The starting design is a nanobody (VHH) modelled against a nuclear transport factor 2 family protein from Dyadobacter. Both chains are numbered sequentially, without an antibody numbering scheme.

Target sequence: MIDMKQFSNEWIEAWNDHDIEKILSHYSEDIEFYSPIIKQLGTNSEGVIRDKNTLKDYFQKALGLYPDLFFNLHEILVGTESLILFYSSVNNKKSAEFMQFDQEGKINFVRAHYN

Starting design: QVQLQESGGGLVQAGGSLRLSCAASGSINKGNLLDWDRQAPGKQRELVATINKKGKTIYADSVKGRFTISRDNAKNTVYLQMNSLKPEDTAVYYCNAHRSDDIDDVTVYWGQGTQVTVSS

In silico complex, binder last:
Amino acid sequence: MIDMKQFSNEWIEAWNDHDIEKILSHYSEDIEFYSPIIKQLGTNSEGVIRDKNTLKDYFQKALGLYPDLFFNLHEILVGTESLILFYSSVNNKKSAEFMQFDQEGKINFVRAHYN
Amino acid sequence: QVQLQESGGGLVQAGGSLRLSCAASGSINKGNLLDWDRQAPGKQRELVATINKKGKTIYADSVKGRFTISRDNAKNTVYLQMNSLKPEDTAVYYCNAHRSDDIDDVTVYWGQGTQVTVSS
């Protein structure tokens, strides 16, 4: 079974390294990724990304938008085959990210939240 | 408000080259990210290339080594040099500008698109 603390630290490290392939390695091909930022951009009225190639494009744009992006992990909350990460990011903005895992330990569902 | 106008599209034989231009009516030097996307008939829009305000570029694997994105802040213009064109590069190409103050406060300005058709 997945070690939630180790997973969280590796996920944060991947983002802080700005390593797109390392980041994407955490995600399932069957990903459903929800974020208010997706909806805010107006390119998807549902506010969801349902394939890994589109997710790659989205994450690469985020890394380009925020070249100094750095996440500070504050807390994790462990659920049934799921996790909530609470961390801070650009301009000390707070993020809470719900992640659900498949049987291979890959993220297959995300709902991102921001203050 | 920023308006974006693409030009330079057209019909070209495989192996040929085109240079796309995207002129901005506002200042693009305040944009955080400038990119070219494309959409072929029946396909989802996909990222082609990006350039950020620090000059870092990212390319889709399918165009790496053949396409070059650049910006001229003095002319408020973004370019896409497309070499060694293939029929699969046929698409409408869109110039986009992203401006962000915060992670959840992103404004996107879209161009109208320019058609690129590569004949076999």

The binder's CDR1 and CDR2 lie along a target helix bearing Lys61, Gly64 and Leu65, with salt bridges around this contact. CDR3 reaches from target Leu41 across the Tyr66 loop to Lys93. All structures and binding changes described here are computed, not measured. Each variant is built on and compared with the best design so far, called the template.

The first variant, S100A with D102G in CDR3, is predicted to leave binding about the same and is not kept. Ala100 stays against target Leu65 and Tyr66, and Gly102 retains the backbone hydrogen bond to Tyr66. The lost side-chain hydrogen bonds, to target Tyr66 and Asn91, therefore seem dispensable.

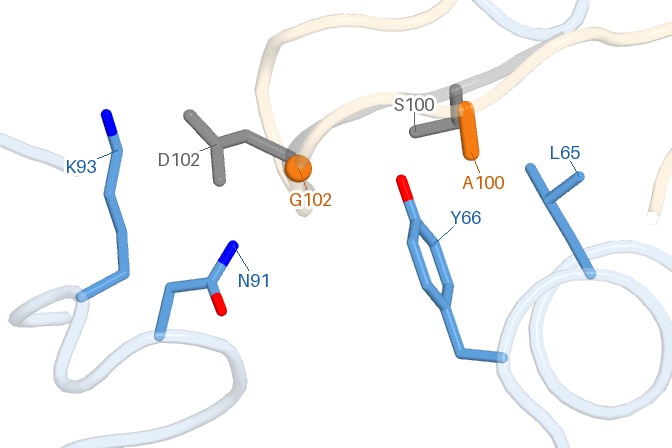
S100A and D102G near Leu65, Tyr66, Asn91 and Lys93, with old side chains gray, new ones orange and target residues blue. Here and below, any dashes link polar atoms that lie close in one sampled model; the description keeps to bonds found in a majority of the models.

L33F, I58E, I103L and V106A, spread over all three CDRs, rank far worse. No reliable binding mode emerges, so new contacts cannot be read. In the template, binder Leu33 rests on the target helix and Val106 on target Leu41 and Leu65, and resizing either could spoil the fit.

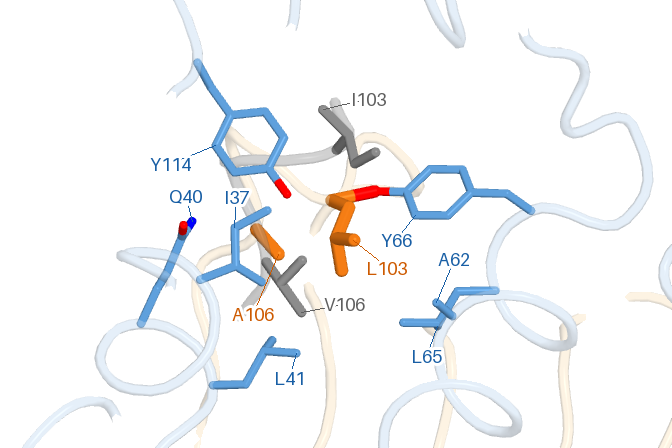
I103L and V106A beside target Ile37, Leu41, Leu65 and Tyr66.

For K54R in CDR2 with N96R, S100R and D104A in CDR3, the predicted effect is strongly negative, and the binder's placement is uncertain. Binder Asp104 had paired with target Lys93. Removing that acid while adding arginines may suit a lysine-bearing surface poorly.

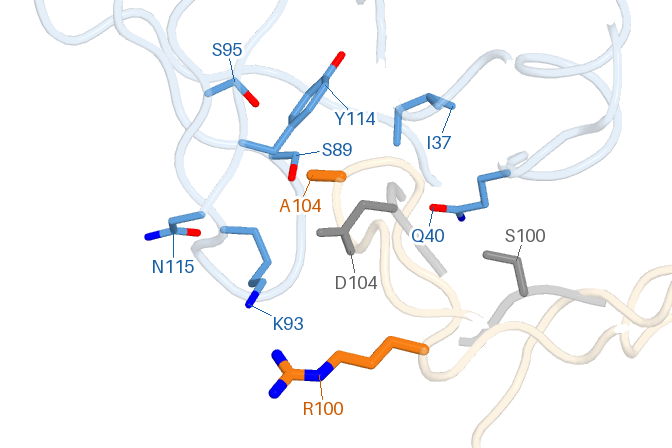
D104A and S100R, with target Gln40, Lys93 and Tyr114.

N32V and L33V in CDR1, N52G in CDR2 and V106I in CDR3 are predicted to weaken binding greatly, again without a dependable model. The first three alter residues lining the target helix, and glycine cannot reproduce the side-chain hydrogen bond from binder Asn52 to the backbone of target Gly64.

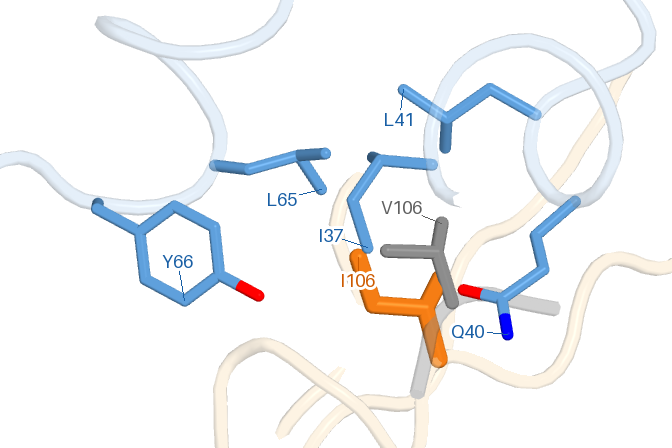
V106I beside target Ile37, Gln40, Leu41 and Leu65.

Combining D35P in CDR1 with S100Y, D102T and D104N in CDR3 ranks far worse and leaves the complex unresolved. The binder gives up its salt bridges from Asp35 to target Lys61 and from Asp104 to Lys93, and proline may also distort its backbone.

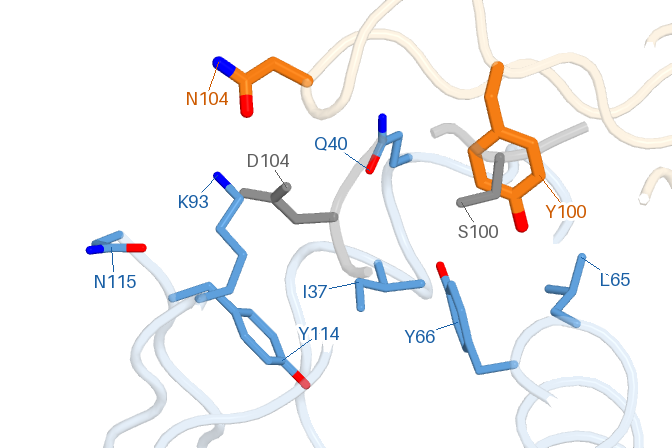
D104N and S100Y, laid onto the template's pose, near target Leu65, Tyr66 and Lys93.

The pair L33D and I103L is predicted to be very harmful, with no trustworthy placement. Aspartate puts a charge where binder Leu33 covered target Gly64 and Leu65, which seems more disruptive than exchanging isomers beside target Tyr66.

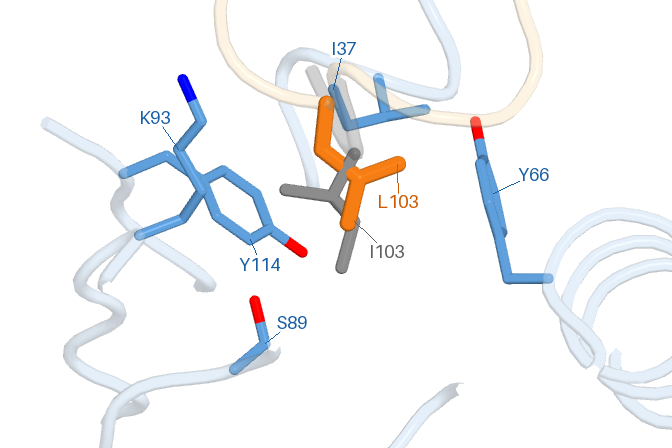
I103L among target Ile37, Tyr66, Lys93 and Tyr114.

S100A, D101S, I103L and V106I, all in CDR3, are predicted to strengthen binding and form the new template. Leu103 keeps the contacts with target Tyr66 and Lys93 and adds Ile37 and Tyr114, the latter no longer met by binder Asp104. Ile106 stays on target Leu41 and Leu65 and gains a backbone hydrogen bond to Gln40, while Ser101 remains peripheral. Fuller hydrophobic contact is a plausible cause, and I103L and V106I now look unlikely to explain the earlier losses.

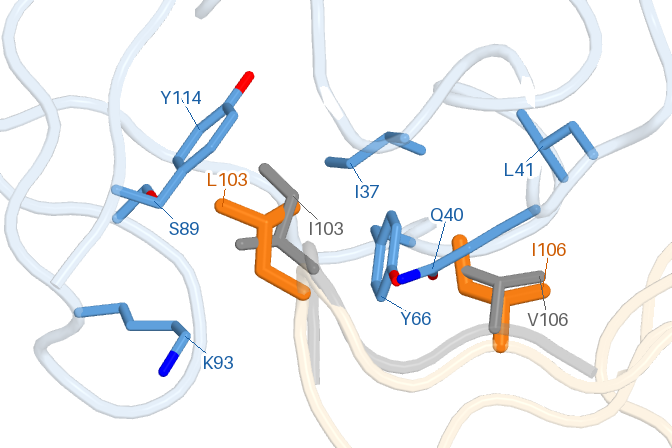
I103L and V106I against target Ile37, Gln40, Leu41, Tyr66 and Tyr114.

L33M with S101D ranks far worse, and the binder finds no well-defined position. S101D only restores a starting residue that hardly met the target, which suggests that even flexible, hydrophobic methionine is a poor substitute for binder Leu33.

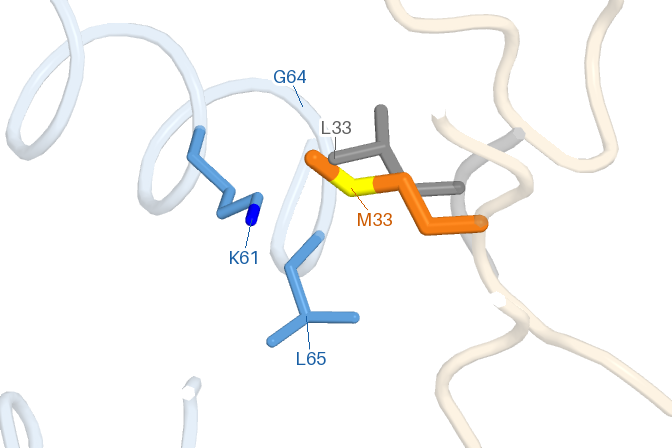
L33M beside target Lys61, Gly64 and Leu65.

K56R in CDR2 with A100R in CDR3 is predicted to be harmless but no help, so the template stays. Arg56 only brushes target Leu63, whereas Arg100 hydrogen-bonds to the backbone of target Leu65 and pairs with Asp68. Binder Lys54 loses its own bridge to Asp68, and Asp102 its links to target Tyr66 and Lys93, so gains and losses may cancel.

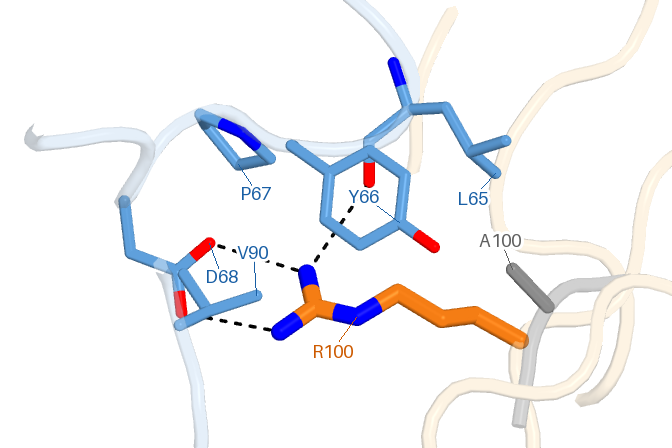
A100R near target Leu65, Tyr66 and Asp68.

When K56R is instead paired with A100G, the predicted effect is negative. Gly100 scarcely reaches target Leu65 and Tyr66, and binder Leu103 loses its backbone hydrogen bond to Tyr66. Since K56R appears in both variants, position 100 seems to need at least a methyl group, whether for contact or to restrain the loop.

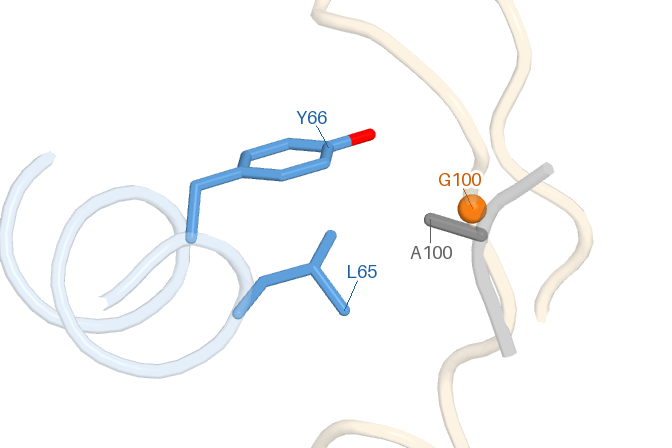
A100G beside target Leu65 and Tyr66.

I58S in CDR2 and H98F in CDR3 rank better and are carried forward. Where His98 touched target Leu65, Phe98 lies against Leu41 and Lys61, whose long aliphatic stem can suit an aromatic ring. This may outweigh Ser58 nearly leaving target Gln60, the lost bridge from binder Asp37 to Lys61, and binder Asp61 approaching the like-charged target Glu21.

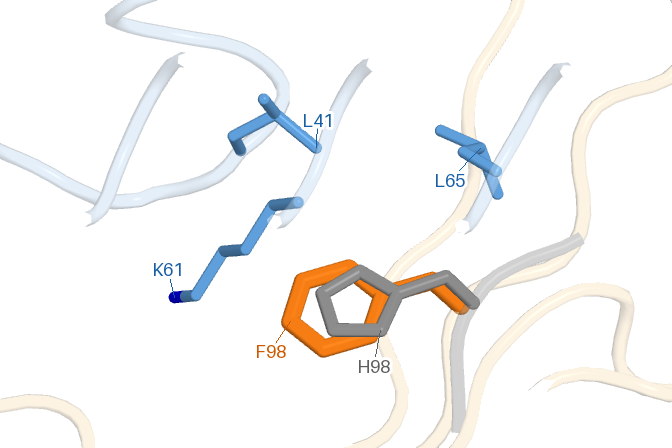
H98F among target Leu41, Lys61 and Leu65.

N32Q, K54Q, F98Q and D102Y, across the three CDRs, are predicted to weaken binding sharply. Gln32 loosens its hold on target Leu65, Gln54 forfeits the bridge to Asp68, Gln98 leaves Lys61 and Tyr102 leaves Lys93. The returning bridge from binder Asp37 to Lys61 apparently cannot compensate.

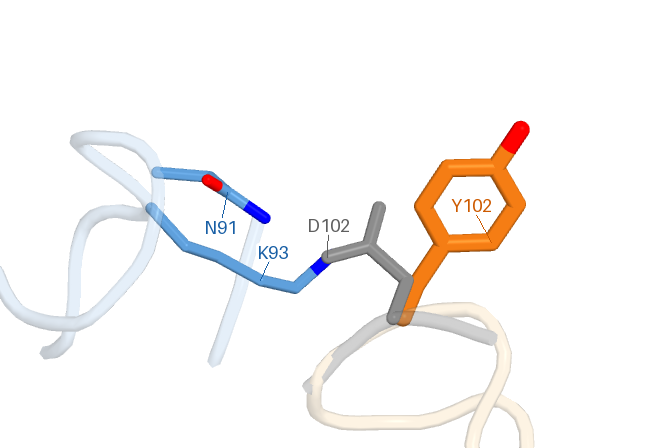
D102Y near target Asn91 and Lys93.

L33D together with D102N ranks far worse, with no credible docking. Asparagine cannot keep the salt bridge to target Lys93, but binder Leu33 is the stronger suspect, since every variant replacing it has lacked a dependable model.

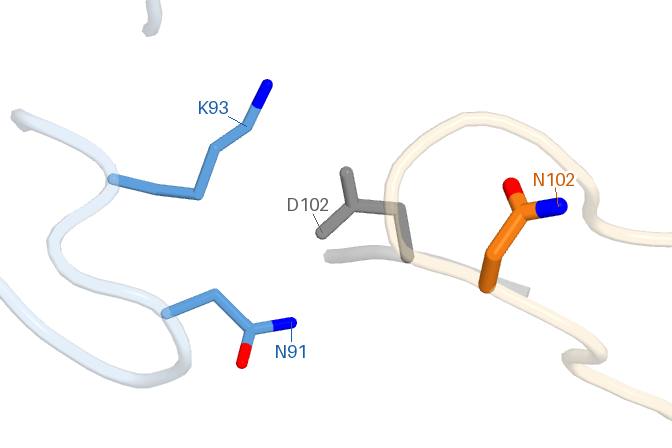
D102N, laid onto the template's pose, near target Asn91 and Lys93.

Y59D in CDR2 with D102N, L103E and D104K in CDR3 is predicted to be harmful. Asp59 makes no lasting contact, and the bridges from positions 102 and 104 to target Lys93 disappear. Glu103 hydrogen-bonds to target Ser89 but no longer rests against Tyr66 and Tyr114. Lys104 reaches target Tyr114 and Asn115, apparently too little in return.

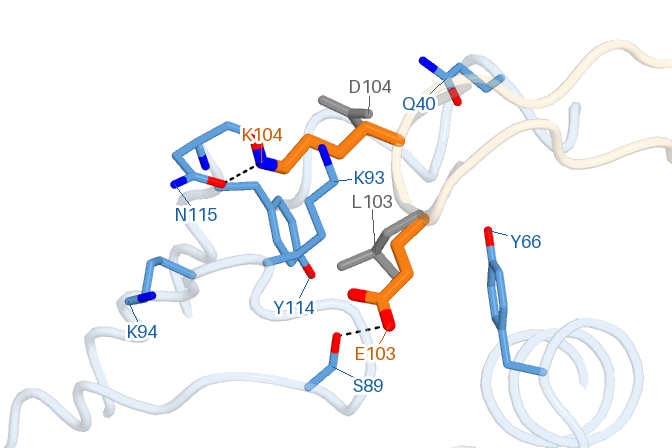
L103E and D104K near target Tyr66, Ser89, Lys93, Tyr114 and Asn115.

With K54R and S58A in CDR2 and D102V and I106F in CDR3, the predicted effect is markedly negative. The CDR2 mutations preserve their contacts, while Val102 leaves target Lys93. Phe106 spreads onto target Ile37, but binder Asp104 and residue 106 both lose backbone hydrogen bonds to Gln40, so the ring may be displacing the loop.

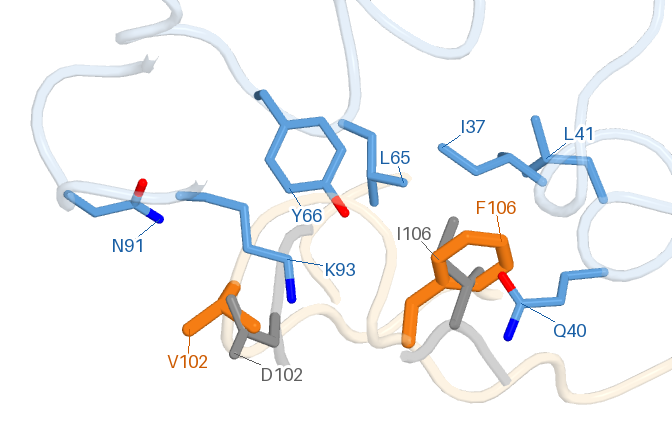
I106F and D102V with target Ile37, Gln40, Leu41 and Lys93.

G31M in CDR1 with D102G, D104G and V108P in CDR3 is predicted to be helpful and becomes the template. The glycines give up the bridges to target Lys93 but keep backbone hydrogen bonds to Tyr66 and Gln40. Binder Leu103 loses its backbone bond to Tyr66 yet now reaches target Leu69 and Phe71, and Ser101 gains a backbone bond to Asn91. Met31 makes no steady contact, and Pro108 withdraws from target Leu41. A more pliable loop may seat the leucine deeper, although no mutation is isolated.

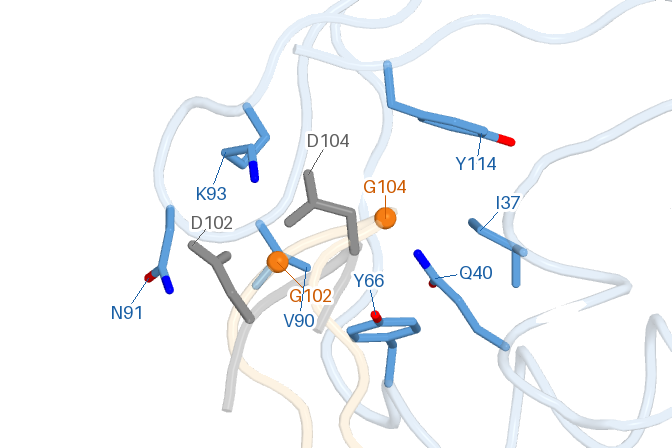
D102G and D104G near target Gln40, Tyr66, Asn91 and Lys93.

N52L in CDR2 with S101N, G102Y and I106F in CDR3 ranks far worse. Leu52 cannot hydrogen-bond to target Gly64, Asn101 lets go of Asn91, and Phe106 loses Ile37 and Leu65. Tyr102 adds no side-chain contact, and binder Lys54 detaches from target Pro67 and Asp68, suggesting that both loops are unsettled.

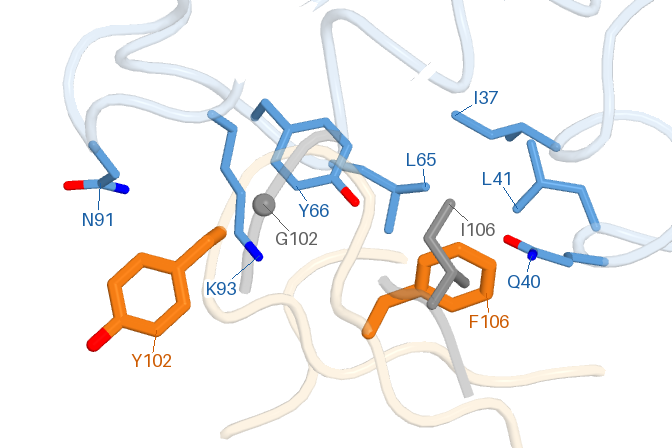
I106F and G102Y with target Ile37, Leu41, Leu65 and Tyr66.

N32D in CDR1, Y59V in CDR2, and G104L and I106D in CDR3 are predicted to weaken binding substantially. The first two remain marginal to the interface. Leu104 finds target Pro36 and Ile37, but Asp106 trades its hydrophobic contacts with Ile37, Leu41 and Leu65 for hydrogen bonds to Gln40 and Tyr66. Binder Leu103 also leaves target Leu69 and Phe71, so the new polar bonds seem a poor exchange for nonpolar burial.

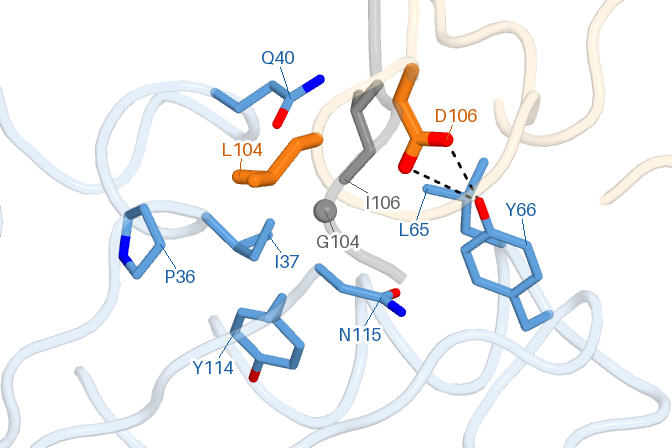
I106D and G104L near target Pro36, Ile37, Gln40 and Tyr66.

The CDR3 set F98W, A100P, S101M and L103E ranks far worse. Trp98 shifts from target Lys61 to Leu65, Pro100 keeps alanine's contacts, and Met101 loses the bond to Asn91. Glu103 retains only a backbone hydrogen bond to target Lys93 and abandons the hydrophobic cluster that leucine filled, probably the heaviest cost.

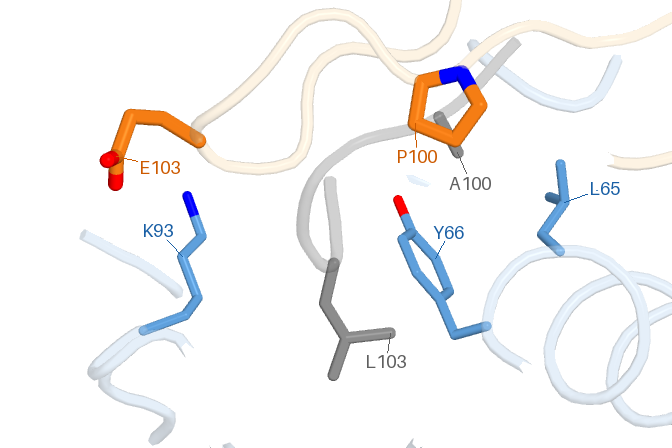
L103E and A100P near target Leu65, Tyr66 and Lys93, with the template laid onto the new pose.

The best design carries G31M, I58S, H98F, S100A, D101S, D102G, I103L, D104G, V106I and V108P. It ranks far better than the start, and its interface is predicted with confidence.

Best design: QVQLQESGGGLVQAGGSLRLSCAASGSINKMNLLDWDRQAPGKQRELVATINKKGKTSYADSVKGRFTISRDNAKNTVYLQMNSLKPEDTAVYYCNAFRASGLGDITPYWGQGTQVTVSS

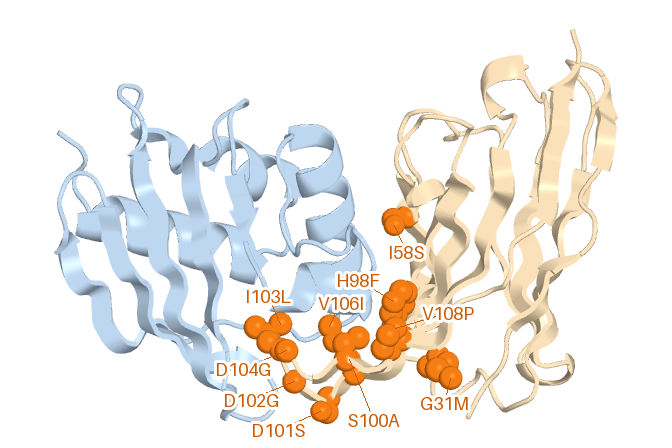
The whole complex, with the target pale blue, the binder pale orange and side chains that differ from the start as orange spheres.

The predictions favor a binder that covers this target's hydrophobic surface with well-fitted side chains. Leucine at binder position 33 suits the helix at target Gly64 and Leu65. Leucine at 103 fills the cluster of Ile37, Tyr66, Leu69, Phe71 and Tyr114, isoleucine at 106 spans Ile37, Leu41 and Leu65, and phenylalanine at 98 lies between Leu41 and Lys61. Alanine suffices at 100, while glycines at 102 and 104 leave the backbone to bond with target Tyr66 and Gln40, with no need for bridges to Lys93. The favored design also keeps binder Asn52 bonded to target Gly64, and salt bridges from binder Asp35, Lys54 and Asp61 to target Lys61, Asp68 and Lys56, respectively. Although the evidence comes from combined mutations, the predictions argue against replacing Leu33, placing acids at 103 or 106, putting aromatic rings at 102 or 106, and reducing position 100 to glycine.